User: A phenylalanine sits amid the nonpolar helical side chains of this site on the penicillinase repressor from Gammaproteobacteria. How does the starting nanobody meet it?

Target: MKPNSTELEILKLLWKKEPRTAREIHDAIEAEFAWSYSSTRKTLERMSEKGLLKPGELANKKTFTALVNKVPTLAAYAQDFAKSVLELDGPLPVAMFADSRLIEADELEELETLLDELNDKE

Nanobody: EVQLVESGGGLVQPGGSLTLSCAASGSDVFDDPVAWYRQAPGKKRELVAGIFPADFTLYADSVKGRFTISRDNAKNSVYLQMNSLRAEDTAVYYCAVAQSSSGRPLHWGQGTLVTVSS

A model of the two together, with the target as the first chain:
């Protein structure tokens, strides 16, 4: 499953720290999306229905955690980039991500494995 | 129609820095993958750096640690910060954007010349 751009920004917050309340998520993204709180809540509900988030409860407040993992999600985006922008027949070399602030060194091996698996399913 | 306008190229000494800019219209760079390519005289065009939604980035081996791609969604613009420039970085630099998530054709800018020479 590949999140859209808005969903990915929300997941990025949760991959750094979860669980978060709808208010905490809204406050973190408000400047970027210029959304009302109502729009944020509806987006979180829709993401939960799609299987991207798991709703929970902490201290009598509804919370959210990510149901999709960072590295598999990035692999799907990298495959799309390779196909649509680079027109490559094979996967991107994983070394190209080594300077990314979003991918840790110990995550590069997992990314390489997933890119190979995604390419083989084509 | 997608329109890309590159700027920021010029002449710089080895070890110097430049910032390239790519301003887009007709495409939302927040939702589209964007890449910088370069073409040196007599060489094929090659990928330099790419940026996905949520600022996932990638870099060619030859520029890692020296170049940084970024975006500013409010200005619908993508930037390439080039540091520690070398003579082999001399090229015309192009930005490119995919027209849609399902489309294949890249939209290219006109290019901006970077010359690294002492």
């Amino acid at each position: 499953m590949k999140p859209n751009s808005t969903e990915l920004e929300i997941l990025k917050l949760l991959w750094k720290k979860e669980p978060r309340t709808a208010r905490e998520i809204h406050d973190a993204i408000e400047a970027e999306f210029a959304w009302s709180y109502s729009s944020t809540r509806k987006t979180l509900e829709r993401m939960s229905e799609k299987g991207l988030l798991k709703p929970g409860e902490l201290a009598n407040k509804k919370t959210f955690t990510a149901l999709v993992n960072k590295v598999p999600t990035l692999a799907a985006y990298a495959q799309d980039f390779a196909k649509s922008v680079l027109e490559l027949d094979g996967p991107l070399p994983v070394a190209m991500f080594a300077d990314s602030r979003l991918i840790e060194a110990d995550e590069l091996e997992e990314l390489e494995t997933l890119l190979d698996e995604l390419n083989d399913k084509e | 129609e997608v329109q890309l306008v590159e700027s920021g190229g010029g002449l710089v000494q080895p070890g110097g820095s430049l910032t390239l800019s790519c301003a887009a219209s007709g495409s939302d760079v927040f939702d589209d993958p964007v890449a910088w390519y370069r073409q040196a005289p007599g060489k094929k065009r090659e990928l330099v750096a790419g940026i996905f939604p949520a600022d996932f980035t990638l870099y060619a081996d030859s520029v890692k640690g020296r170049f940084t791609i970024s975006r500013d969604n409010a200005k619908n613009s993508v930037y390439l910060q080039m540091n520690s420039l070398r003579a082999e970085d001399t090229a015309v630099y192009y930005c490119a954007v995919a027209q849609s998530s399902s489309g294949r054709p890249l939209h290219w800018g006109q290019g901006t010349l970077v010359t690294v020479s002492s």

Advisor: That residue, target Phe81, lies against binder Pro33, Ala35, Phe52 and Leu58. Numbering runs sequentially along each chain, without an antibody scheme. The structures, and every verdict on whether binding strengthens, weakens or holds, are computed rather than measured.

User: What does F30S/D55Q/T57V do?

Advisor: Binder Phe30 rests on target Ser5, Glu9 and Phe33, while Asp55 grazes target Lys12, and Thr57 target Phe97 and Ser100. The variant ranks worse than the start and is dropped. It has no reliable pose to explain why.

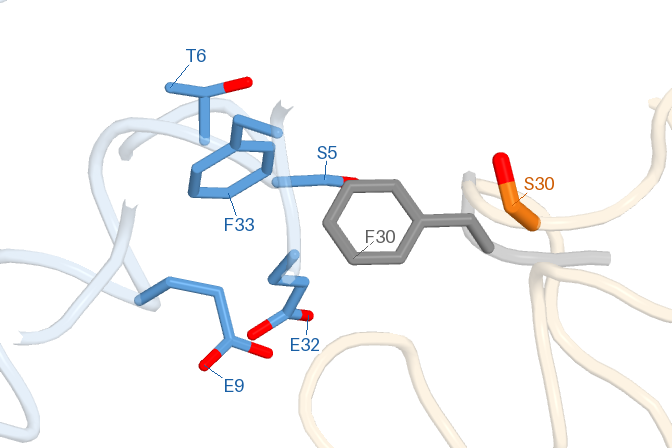
F30S overlaid on the earlier pose near target Ser5, Glu9 and Phe33, with the old side chain gray, the new orange and target residues blue. Only one of the repeated predictions is pictured each time, with dashes for its possible hydrogen bonds; only those that persist from model to model count as bonds in the text.

User: And S100A?

Advisor: Binder Ser100, in CDR3, has no lasting target contact. The edit is expected to help, and this becomes the current lead. Alanine makes no lasting contact either, so the effect may be indirect: among other changes, binder Arg71 gains a salt bridge to target Glu9.

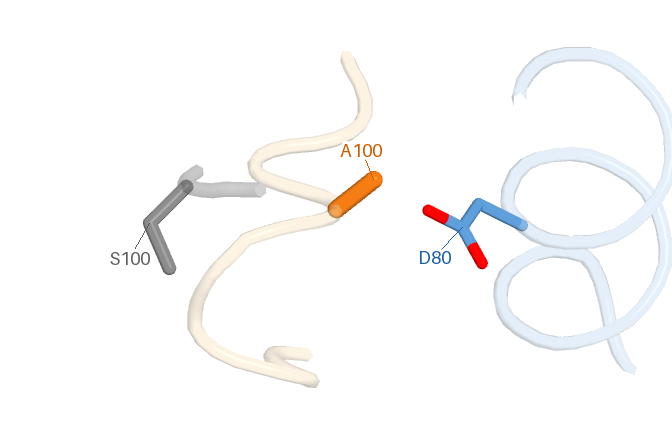
S100A near target Asp80, with the old binder overlaid on the new pose.

User: What about F30S/P33T/L58F?

Advisor: Binder Phe30 covers target Ser5, Thr6, Glu9 and Phe33, Pro33 meets target Phe81, and Leu58 target Met96 and Phe97. Predicted affinity rises, and all three edits carry forward. Ser30 only grazes Ser5, Thr33 keeps Phe81, and Phe58 adds Phe81 to leucine's contacts. Its ring may fill this aromatic patch better, though no edit is isolated.

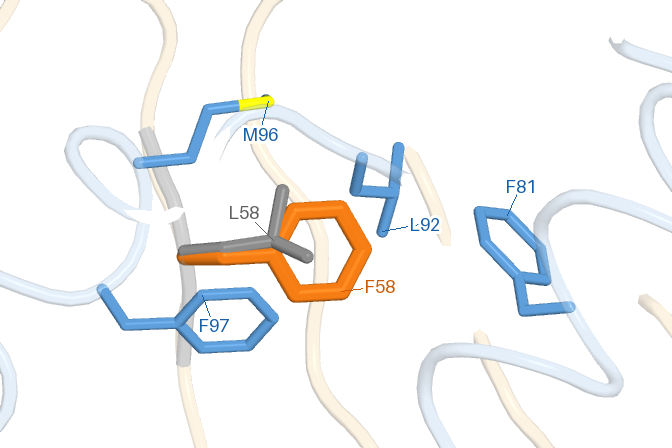
L58F beside target Phe81, Met96 and Phe97.

User: How does D55G/F56L/Y59M/R104D fare?

Advisor: In CDR2, Asp55 brushes target Leu102, Phe56 contacts target Leu74 and Leu102, and Tyr59 shares a backbone hydrogen bond with target Met96. CDR3's Arg104 skims target Ser84. The combination ranks better and becomes the current lead. Leu56 nestles against target Leu74, Phe97 and Ile103, Met59 keeps the backbone bond, and Asp104 has no stable partner. Binder Thr57 gains hydrogen bonds to target Ser100, perhaps because flexible glycine and the smaller leucine let CDR2 settle.

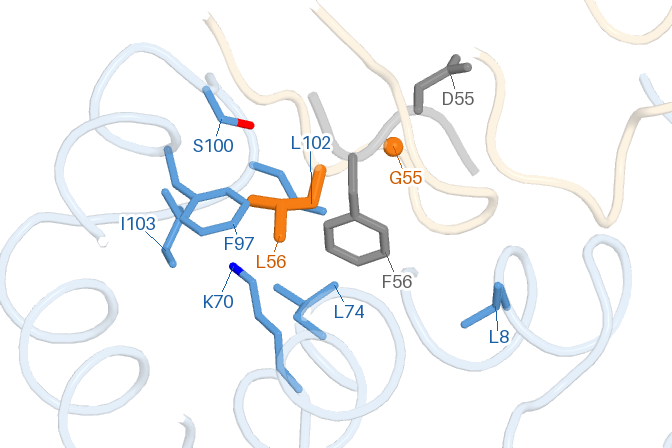
F56L/D55G near target Leu74, Phe97, Ser100, Leu102 and Ile103.

User: What happens with S30F/D31S/M59Y?

Advisor: Binder Ser30 grazes target Ser5, Asp31 touches target Asn4 and hydrogen-bonds to Ser5's side chain and backbone, and Met59 bonds to target Met96. The predicted effect is strongly negative. Phe30 and Tyr59 regain their starting contacts, but Ser31 loses Asn4 and the bond to Ser5's backbone. Aspartate suits the exposed amides at a helix's start, so its loss may outweigh the added packing.

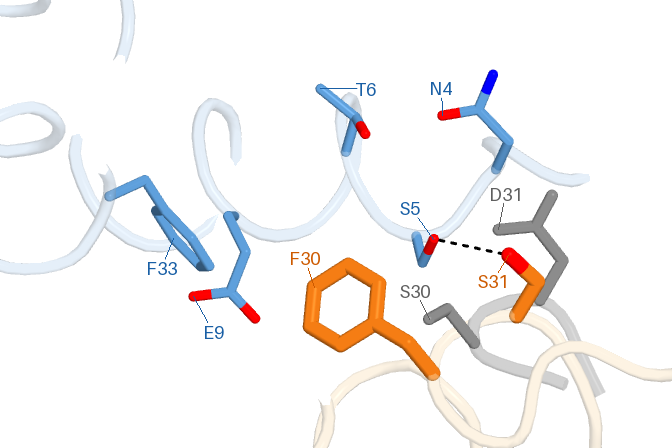
S30F/D31S near target Asn4, Ser5, Glu9 and Phe33.

User: And G55L/L56F/P105I?

Advisor: Binder Gly55 skims target Ser100 and Leu102, Leu56 meets target Leu74, Phe97 and Ile103, and Pro105 rests on target Val85. Predicted affinity falls sharply. No dependable pose emerges, so crowding by the larger side chains is only a guess.

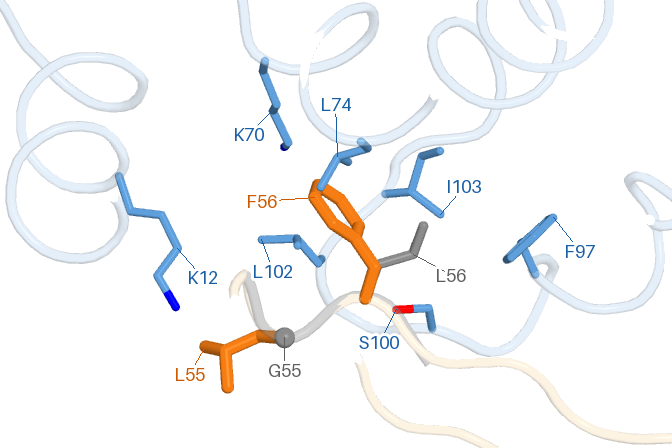
L56F/G55L overlaid on the earlier pose near target Leu74, Phe97 and Leu102.

User: What of G55D/F58L/M59Y?

Advisor: These restore starting residues where binder Gly55 skims target Leu102, Phe58 spans target Phe81, Met96 and Phe97, and Met59 bonds to Met96. The variant ranks far worse. It cannot be placed reliably, but the result suggests that at least one of these CDR2 positions matters.

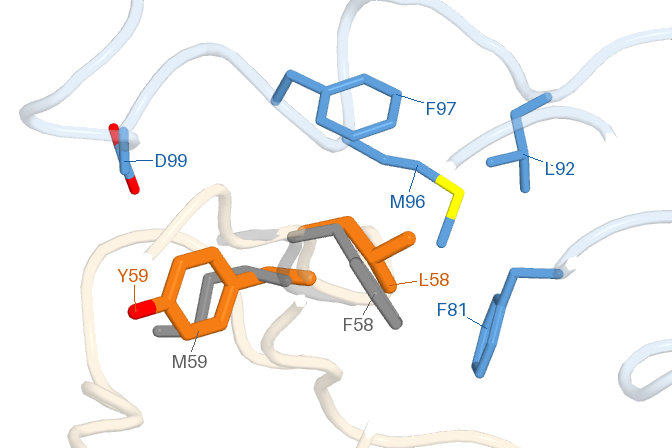
F58L/M59Y near target Phe81, Met96, Phe97 and Asp99.

User: How about D31N/F52Q/A98S?

Advisor: Binder Asp31 bonds to target Ser5, Phe52 lies against target Tyr77, Ala78, Phe81 and Phe97, and Ala98 brushes target Phe81 and Val85. The set is predicted to be strongly deleterious. Its geometry is uncertain, though polar glutamine is plausibly a poor substitute for a ring among aromatic neighbours.

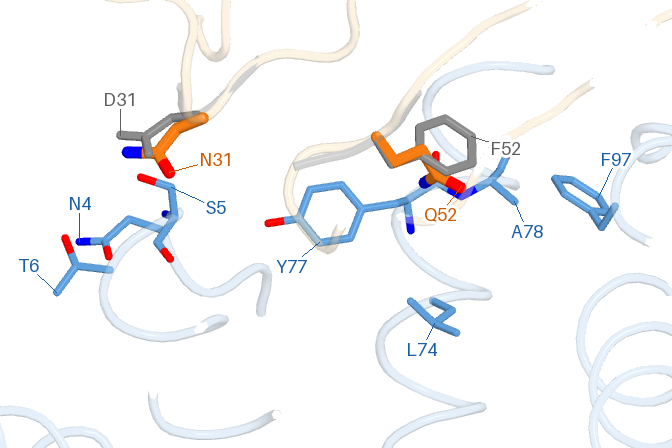
F52Q/D31N overlaid on the earlier pose near target Ser5, Tyr77, Ala78 and Phe97.

User: What does Q99R/S102D/G103P do?

Advisor: None of these CDR3 residues touches the target consistently. The trial is predicted to be beneficial and becomes the current lead. The replacements make no steady contact either, but binder Ala98 now presses against target Phe81 and Val85. Proline's rigidity or the new charges may reshape the loop.

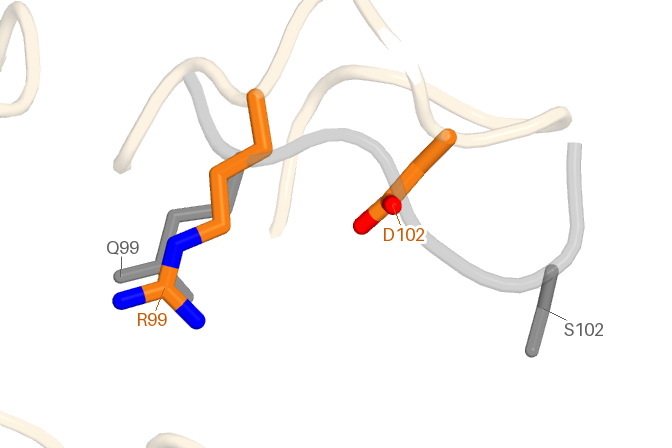
Q99R/S102D, with no target residue close enough to draw.

User: And P53W/G55S/A100Q?

Advisor: Binder Pro53 sits on target Tyr77, Gly55 skims target Ser100 and Leu102, and Ala100 grazes target Asp80, Ser84 and Val85. These edits are expected to hurt greatly. With no trustworthy pose, a distorted CDR2 turn is just one possibility.

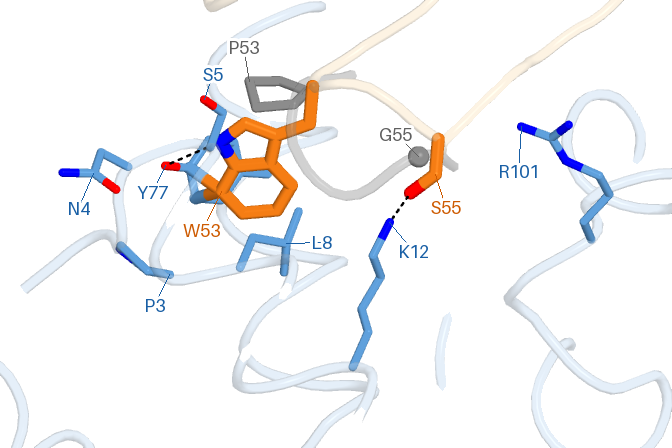
P53W/G55S near target Ser5, Leu8, Lys12 and Tyr77.

User: What about D31R/G55A/T57V?

Advisor: Binder Asp31 hydrogen-bonds to target Ser5, and Thr57 to target Ser100, which Gly55 brushes. Predicted affinity falls steeply. The new contacts are unclear, but valine lacks threonine's hydroxyl and arginine reverses aspartate's charge, so both polar attachments may suffer.

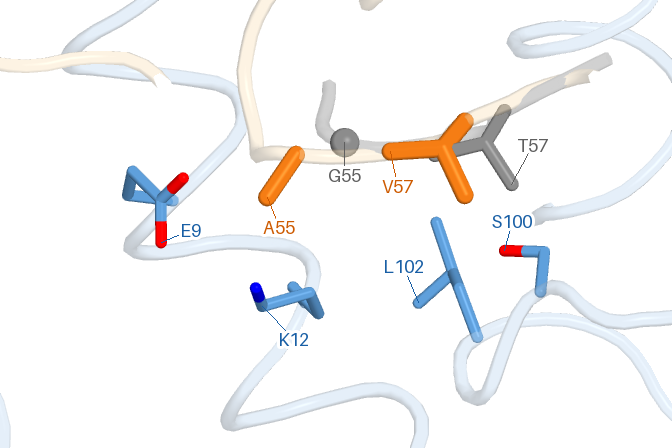
T57V/G55A near target Lys12, Ser100 and Leu102.

User: How does S30G/T33G/G55D compare?

Advisor: Binder Ser30 lightly touches target Ser5, Thr33 leans on target Phe81, and Gly55 skims target Ser100 and Leu102. It ranks far worse than the current lead. No firm pose shows why, though two glycines could loosen CDR1 while aspartate constrains CDR2.

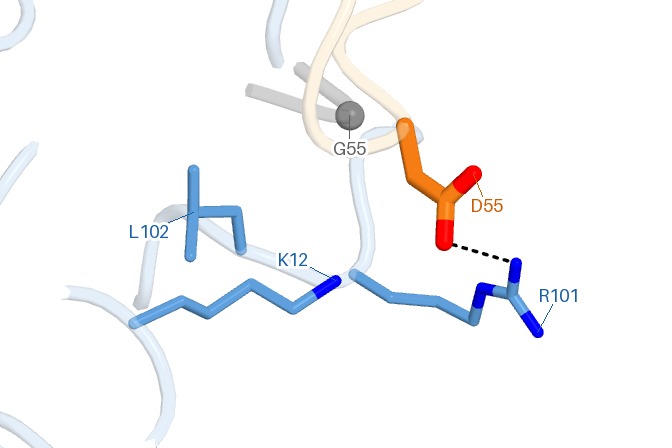
G55D near target Lys12, Arg101 and Leu102.

User: And D31S/T33Y/G55D?

Advisor: Binder Asp31 holds target Asn4 and Ser5, Thr33 meets target Phe81, and Gly55 borders target Leu102. The predicted effect is large and negative. The pose is too uncertain to separate lost hydrogen bonds, tyrosine's bulk and the missing glycine.

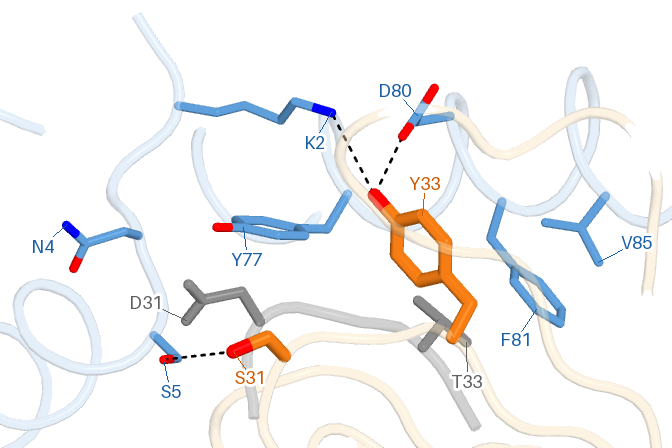
T33Y/D31S near target Asn4, Ser5, Tyr77 and Phe81.

User: What does G55I do alone?

Advisor: Binder Gly55 makes only glancing contact with target Ser100 and Leu102. This single edit is predicted to be highly deleterious. Ile55 reaches target Lys12, but binder Thr57 loses its hydrogen bonds to target Ser100. Glycine probably permits a turn that positions Thr57, which fits the setback in every trial that replaces it, even with alanine.

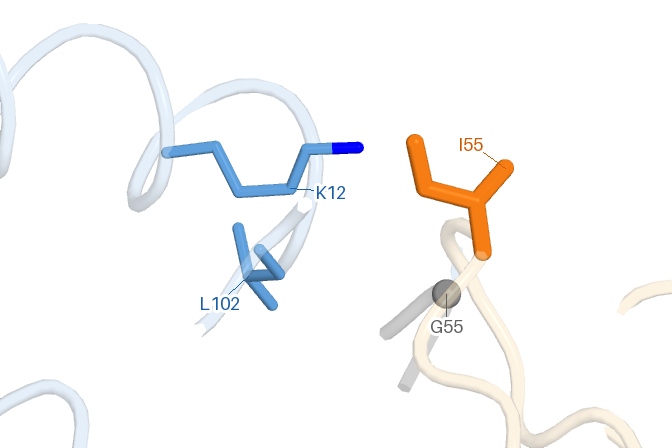
G55I near target Lys12 and Leu102.

User: What about F52M/F58Y/A100Y?

Advisor: Binder Phe52 and Phe58 both touch target Phe81 and Phe97, while Ala100 grazes target Asp80, Ser84 and Val85. The variant ranks far worse. It lacks a credible pose, but removing one ring and adding a hydroxyl to the other could spoil the nonpolar fit.

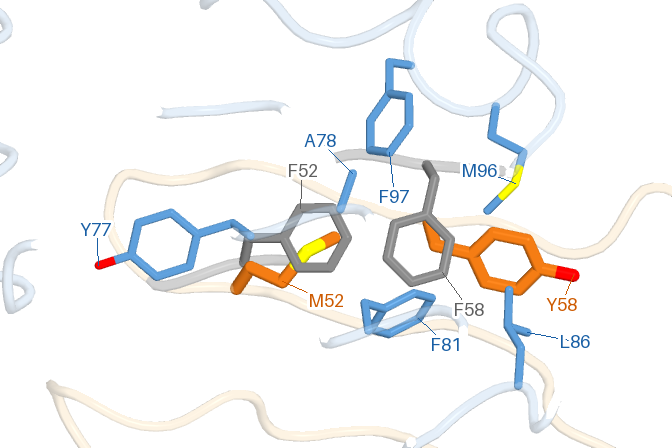
F52M/F58Y near target Tyr77, Phe81, Met96 and Phe97.

User: And V29I/M59Y/A98Q?

Advisor: Binder Val29 has no stable contact, Met59 bonds to target Met96, and Ala98 rests on target Phe81 and Val85. The combination is expected to hurt. Ile29 stays unengaged, Tyr59 adds target Asp99, and Gln98 hydrogen-bonds to target Asp80 and Ser84. However, binder Pro105 and Leu106 leave Val85, and Thr57 loses its side-chain bond to target Ser100. The new polar bonds may not repay those losses.

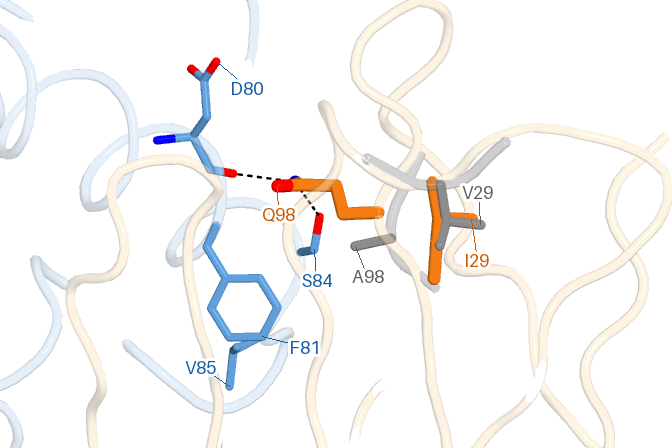
A98Q/V29I with target Asp80, Phe81, Ser84 and Val85.

User: Which design ranks best overall?

Advisor: The one combining S100A, F30S/P33T/L58F, D55G/F56L/Y59M/R104D and Q99R/S102D/G103P. It ranks far better than the start, with moderate confidence in its predicted interface.

Sequence: EVQLVESGGGLVQPGGSLTLSCAASGSDVSDDTVAWYRQAPGKKRELVAGIFPAGLTFMADSVKGRFTISRDNAKNSVYLQMNSLRAEDTAVYYCAVARASDPDPLHWGQGTLVTVSS

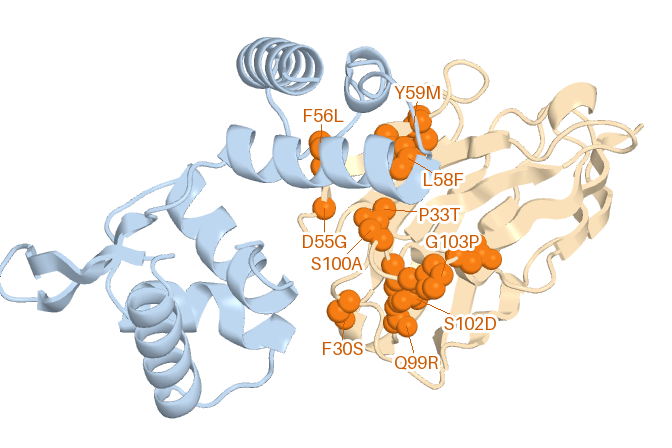
The final complex, with the target pale blue, the binder pale orange and side chains that differ from the start as orange spheres.

User: What does this target want from a binder?

Advisor: The predictions favor a nonpolar CDR2 core: phenylalanines at binder positions 52 and 58 against target Phe81 and Phe97, Pro53 on target Tyr77, and Leu56 by target Leu74 and Ile103. Binder Thr33 and Ala98 add compact packing on Phe81, while Ala98, Pro105 and Leu106 cover target Val85. Around this core, they favor hydrogen bonds from binder Asp31 to target Ser5, Thr57 to target Ser100, and Met59's backbone to target Met96.

They argue most clearly against replacing binder Gly55, despite how little it touches. More tentatively, since those edits come in groups, they disfavor losing Asp31, altering either core phenylalanine, or trading the packing on target Val85 for polar contacts.